# Side-chain changes in a minibinder against a Xenopus C-type lectin

A binder at this site must meet a chemically mixed surface: a helix bearing acidic and other polar side chains, beside loops that present nonpolar groups, exposed backbone and an arginine. Covering nonpolar surface is generally favorable, but polar groups that lose their water need new partners. The target is the C-type lectin domain family 3 member A homolog of Xenopus laevis, and the binder is a helical miniprotein of 83 residues.

Target sequence: AKLKTQKDHRSKEKDGDLKTQIDKLWREINSLKEMQALQTVCLRGTKIHKKCYLSFEETKHFHEANEDCIAKGGTLAIPRDSEENNALRDYGKKSLHGSGEFWLGINDMVNEGKFVDVNGVAITYFNWERIPKGGKRKNCALLNQASQGKWVDEVCRSLKKYICEFIIP

Starting binder sequence: SLREAYALLSDGSVELSEDQFGYFYGMAMNFLRRRGMPEEAARLRALYELARDDNRVVSPAERRRVRRELRRFLAEVAAEMLQ

A model of the two together, with the target as the first chain:
């Protein structure tokens, strides 16, 4: 009730200060809500170094899987080196049933043959079982547990399980 | 790369596949979430749902119009990401 009490100069200046304080508290509340959501995800999944992973048995198209991860505060998992790839493979083996293929956040939909992560950033670590040749409309990447965590390309509209990653601040 | 994504989104002579729209949508949604822009994210989601091939609410002509609007929105977000 202090934001706009009267139309004098002091009242408008005080309302401006209160709006600034309210905006700051609002940002702090939103930050705390995001941290709480992250803690919940990490408790349900697994923490490995500075990331949490959470797996999902429901199969989705690549972009729908990534959207689900984004809605939860993360993205599809993007292994940045062999240690992360192996951790992701092992978590997938423990937490997912069936074939053990799941979406990675890696694709070449913009420029065939040039794979990037779901944020459009070029990647430097690759673990392909066979280097994709292009021209087959297989523009999305899966981690395949049957090949010890090697990557295979696949049609992005295929229905596959997925793992989300969440960055710990 | 992000510059390649922006160039593709901005080139009106190139048709985008549904998969490409999905990819750009995810990239833009993640950016808007990180920036704390929930109203823009909601609008983008609404456009994307109308633009899908399997959407039965809109006609093909309406879907083409929605896809043009969606593409403009995605290009604007990509431009913001490049700054």

All structures and binding effects described here are computed, and none has been measured. Each trial changes the working design, meaning the best binder so far, and is compared with it.

## 1. Y48F

Y48F removes a hydroxyl from binder helix 3, where the tyrosine lies against target H63 and hydrogen-bonds to it. Computed binding is essentially unchanged, and Y48 stays. The phenylalanine still rests on H63, which suggests that the hydrogen bond adds little.

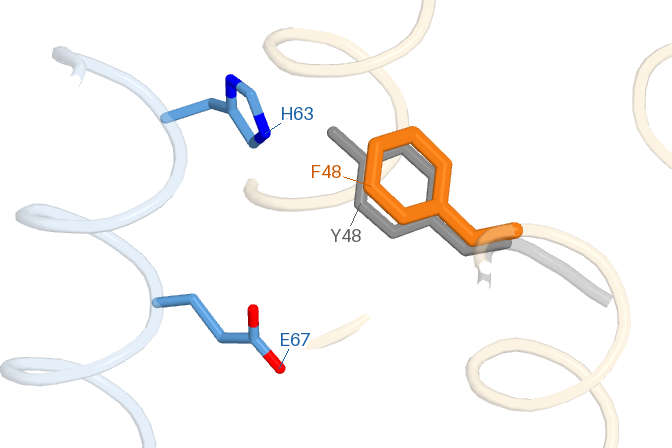
Y48F beside target H63 and E67, with the old side chain in gray, the new one in orange and target residues in blue. Dashes in these pictures mark polar contacts in a single prediction; the text counts only contacts that most of the models share.

## 2. R33E

R33E reverses a charge on binder helix 2, where the arginine contacts target I70 and hydrogen-bonds to its backbone. The change is predicted to impair binding and is dropped. Glutamate only grazes target E34 and I70, probably because it is shorter and cannot donate a hydrogen bond to a backbone carbonyl.

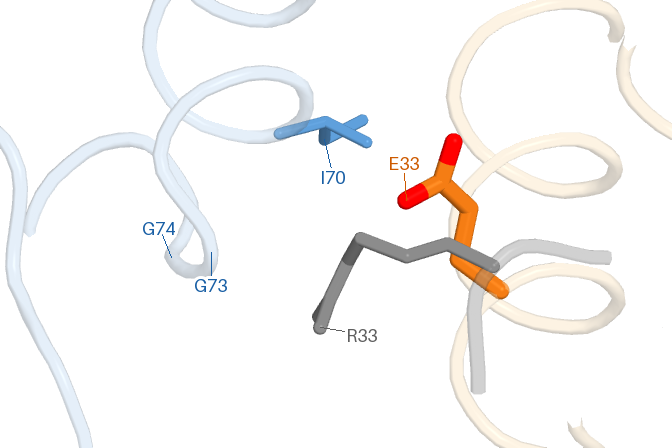
R33E with target I70, G73 and G74.

## 3. F24Y

F24Y adds a hydroxyl to a helix 2 ring that sits against target V110. The result is a large predicted loss, so F24 remains. The variant cannot be placed reliably on the target, leaving no contacts to interpret. One possibility is that the hydroxyl lacks room or a polar partner near the valine.

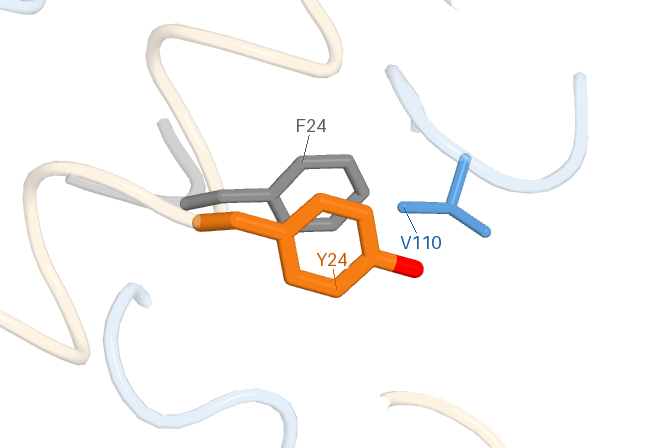
F24Y next to target V110.

## 4. R52N

In a binder loop, R52N replaces an arginine that forms a salt bridge with target E64. Predicted binding holds about level, and the working design keeps R52. The asparagine makes no lasting contact. Elsewhere, binder Y23 gains a hydrogen bond to the backbone of target D117, while binder R33 lets go of I70. The salt bridge may be worth little, or these shifts may offset one another.

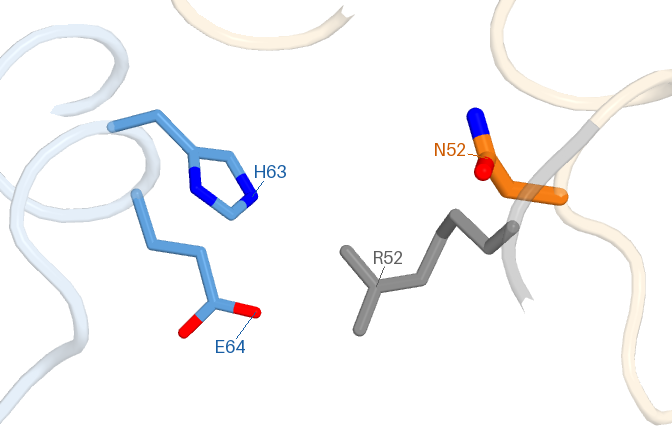
R52N with target H63 and E64.

## 5. S59T

S59T adds a methyl group to a binder loop residue that has no persistent contact with the target. There is no appreciable predicted effect, and the change is not adopted. Threonine likewise stays clear of the target, which probably explains the indifference.

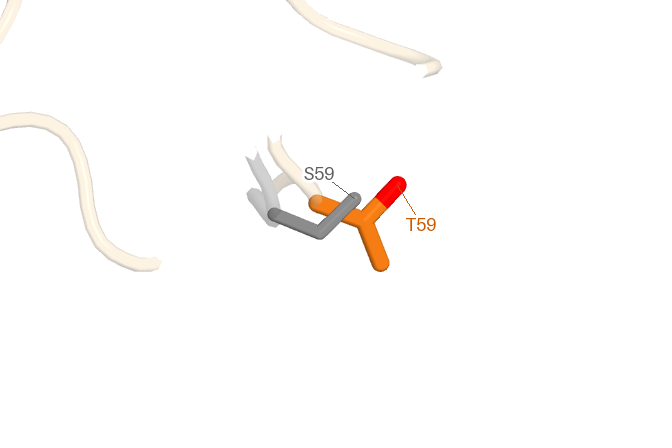
S59T, with no target residue near enough to be drawn.

## 6. Y23T

Y23T puts a small, branched residue on helix 2. The tyrosine lies among target N107, M109, V110 and V118 and hydrogen-bonds to the backbone of G120. Computed binding goes down sharply, and the change is discarded. No dependable model of the complex emerges, but threonine is plausibly too small to cover the loop surface beneath the ring.

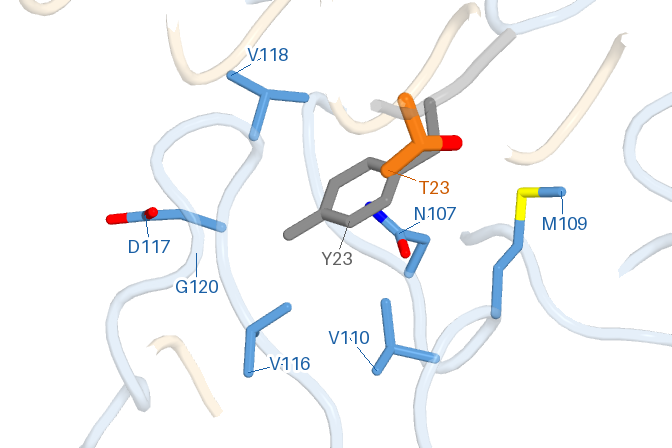
Y23T among target N107, M109, V110, V118 and G120.

## 7. E18I

E18I makes a helix 2 position nonpolar where glutamate pairs with the positive charge of target R157. A large predicted loss follows, and E18 is retained. The variant's position on the target is uncertain. Isoleucine cannot form the salt bridge, and its branching may also suit the helix poorly, though neither cause is established.

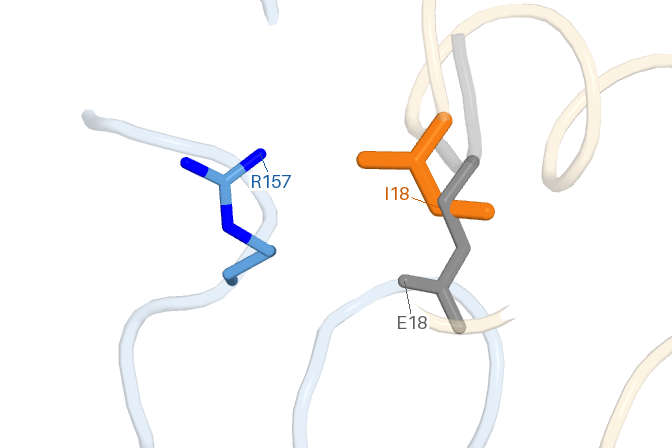
E18I beside target R157.

## 8. Y23W

Y23W enlarges the binder ring that contacts target N107, M109, V110 and V118 and bonds to the G120 backbone. Computed binding goes down, and tryptophan is not kept. It touches N107, M109, V110, V116 and G120, but the V118 contact and the hydrogen bond are gone, and binder R33 loses I70. The bulkier ring seems to fit only by shifting the helix.

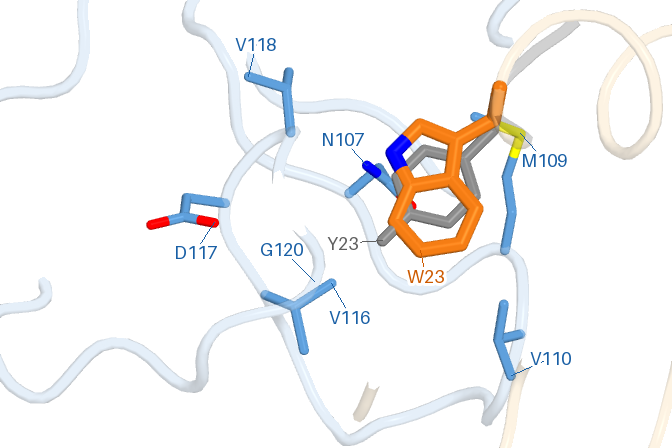
Y23W with target N107, M109, V110, V116, V118 and G120.

## 9. Y23F

Y23F keeps the ring that lies on the same target loops but deletes the hydroxyl, the likely partner of the G120 backbone. The change is predicted to improve binding and enters the working design. F23 preserves the contacts with N107, M109, V110 and V118 and adds packing against V116 and G120, although binder D19 parts from target R157. This largely nonpolar hollow appears to suit a plain phenyl ring, and the tyrosine's hydrogen bond may not have repaid the cost of stripping water from the hydroxyl.

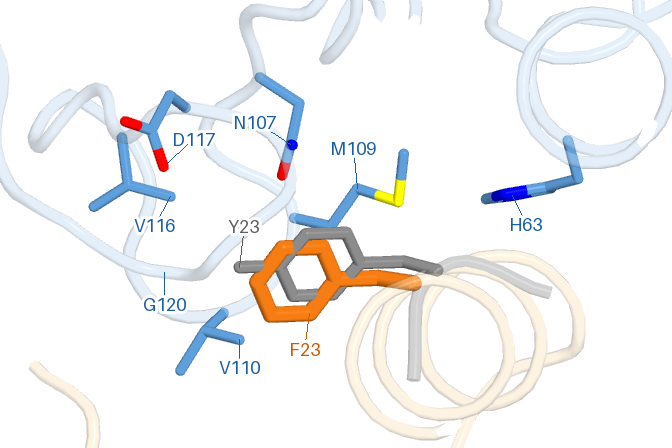
Y23F amid target H63, N107, M109, V110, V116 and G120.

## 10. G26N

G26N installs a side chain on helix 2 where glycine only brushes target N66 and I70. Computed binding goes up, and N26 is carried forward with F23. The asparagine hydrogen-bonds to the backbone of target H63 and rests against E67 and I70, while the backbone of binder F23 gains a hydrogen bond to H63. A neutral amide probably fills a gap between the helices without bringing charge close to E67.

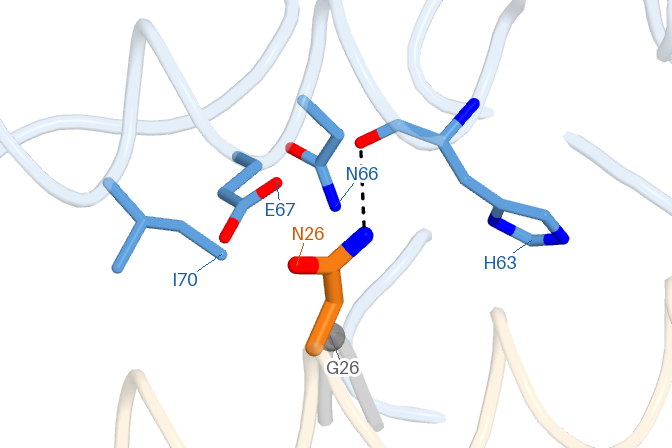
G26N facing target H63, N66, E67 and I70.

## 11. E4S

E4S shortens a helix 1 residue that hydrogen-bonds to target N111 in the starting complex but has no stable partner in the working design. Computed binding scarcely moves, so E4 stays. Serine finds no partner either, consistent with a peripheral position.

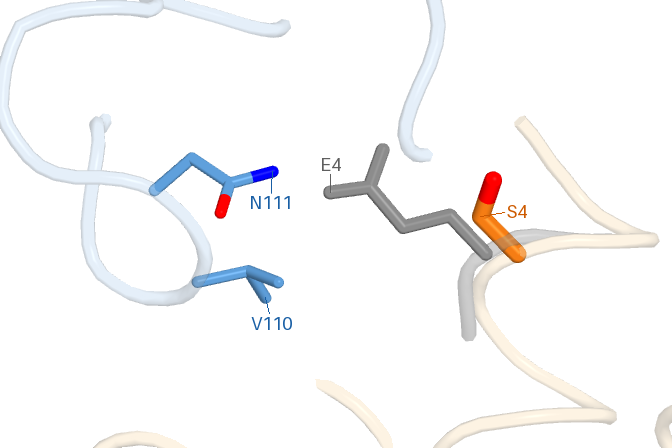
E4S near target V110 and N111.

## 12. R33V

R33V substitutes a short nonpolar residue for the binder arginine, which now lies against target I70 and G73 and bonds to the I70 backbone. This brings a predicted loss and is set aside. Valine hardly reaches I70, and the hydrogen bond between the binder's F23 backbone and target H63 disappears. Like glutamate, valine lacks arginine's reach and side-chain donors. That explanation may be incomplete, since R33 loses its I70 contacts in trial 4 at no net predicted cost.

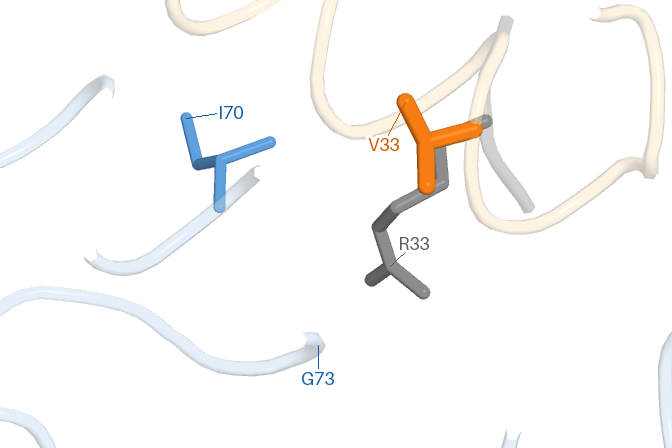
R33V beside target I70 and G73.

## 13. F23R

F23R introduces a positive charge where the binder's ring nestles among target N107, V110, V116, V118 and G120. It is predicted to impair binding severely, and F23 remains. With no trustworthy bound arrangement, the cause can only be inferred: burying a charged group among valines is usually costly.

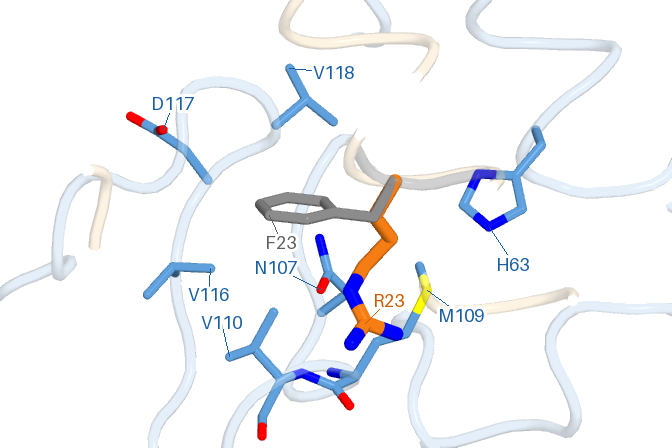
F23R laid onto the earlier design's pose, with target H63, N107, M109, V110, V116 and V118.

## 14. F23I

F23I offers the same hollow, lined by target V110, V116 and V118, an aliphatic side chain in place of the ring. Computed binding falls steeply, and the change is rejected. The variant has no well-defined placement. Nonpolar character alone seems insufficient, as isoleucine lacks the length and flat face of phenylalanine.

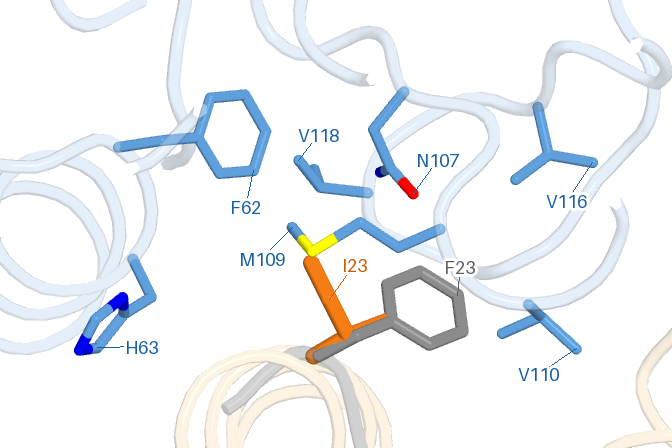
F23I with target F62, H63, N107, V110, V116 and V118.

## 15. M27F

M27F exchanges a flexible helix 2 side chain, which leans on target N119, for a rigid ring. The predicted loss is large, and M27 stays. The modelled complex is too uncertain to show why, although a ring may crowd a loop to which methionine can mold itself.

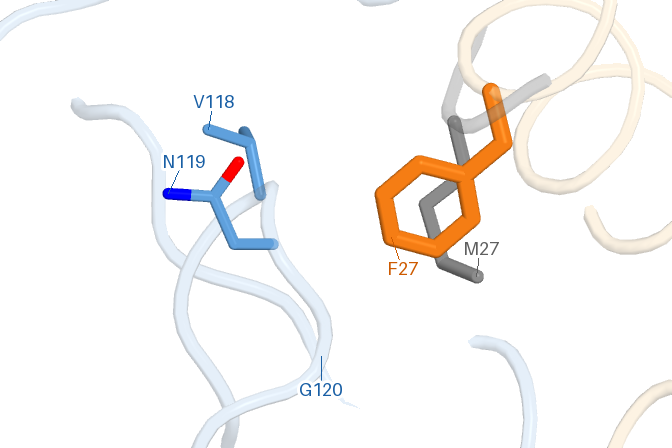
M27F next to target V118, N119 and G120.

## 16. F23S

F23S places a small polar residue where the binder's ring meets target N107, V110, V116, V118 and G120. Computed binding goes far down, leaving the working design as it is. No reliable contacts can be assigned. As with threonine, the hollow is presumably left unfilled.

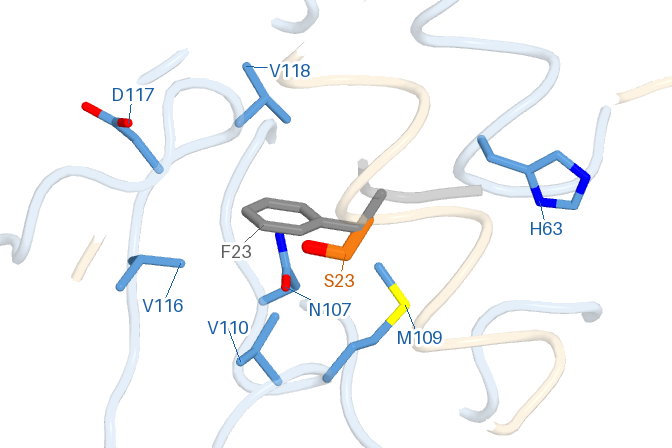
F23S among target N107, M109, V110, V116 and V118.

## 17. N26D

N26D turns an amide into a carboxylate where the binder's asparagine bonds to the target H63 backbone and touches E67 and I70. The change is predicted to impair binding, so N26 is kept. Aspartate hydrogen-bonds to H63 and N66 and still contacts E67 and I70. Nearby contacts rearrange: H63 bonds to the binder backbone at G22 instead of D19 and F23, and binder Q20 replaces D19 against target M109. A negative charge beside E67 probably outweighs the new hydrogen bonds.

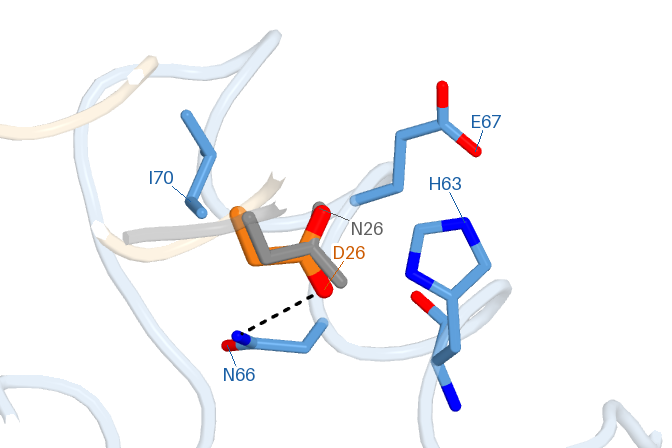
N26D facing target H63, N66, E67 and I70.

## 18. D19S

D19S removes a charge from helix 2, where aspartate contacts target M109 and bonds through its own backbone to target H63. The outcome is a large predicted loss, and D19 is retained. Serine only skims target M109, C156 and R157; binder F23 loses G120, and N26 loses E67. Binder E18 regains its salt bridge to R157, and N26 picks up contacts with H63 and N66, apparently without compensating. Aspartate may help to seat the helix as a whole.

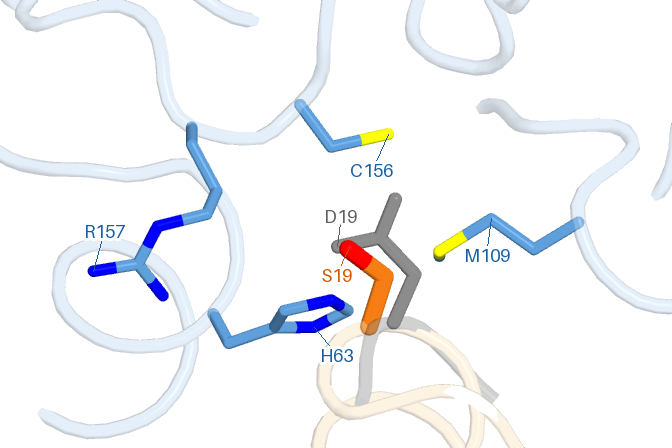
D19S with target H63, M109, C156 and R157.

## The resulting design

The best design overall is Y23F + G26N, which shows a large predicted gain over the start and a confidently modelled interface.

Final binder sequence: SLREAYALLSDGSVELSEDQFGFFYNMAMNFLRRRGMPEEAARLRALYELARDDNRVVSPAERRRVRRELRRFLAEVAAEMLQ

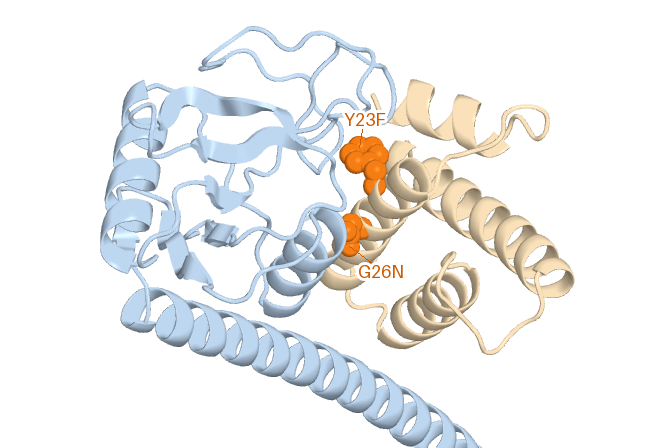
The whole final complex, with the target in pale blue, the binder in pale orange and the changed side chains, F23 and N26, as orange spheres.

## What this target favors

The predictions favor an interface carried by binder helix 2. At position 23, phenylalanine best suits the hollow around target V110, V116 and V118. Tyrosine and tryptophan do less well, and the small, aliphatic and charged replacements tried do far worse. At position 26, neutral asparagine is preferred to glycine or aspartate against target H63, E67 and I70.

Around this core, computed binding favors keeping acidic E18 and D19, unhydroxylated F24, flexible M27 and the long hydrogen-bond donor R33, although few alternatives are sampled. Binder positions 4, 48, 52 and 59 tolerate the change tried at each. The predictions argue against hydroxyls on the rings at 23 and 24, a rigid ring at 27, negative charge at 26 beside target E67, and shorter side chains at 19 or 33.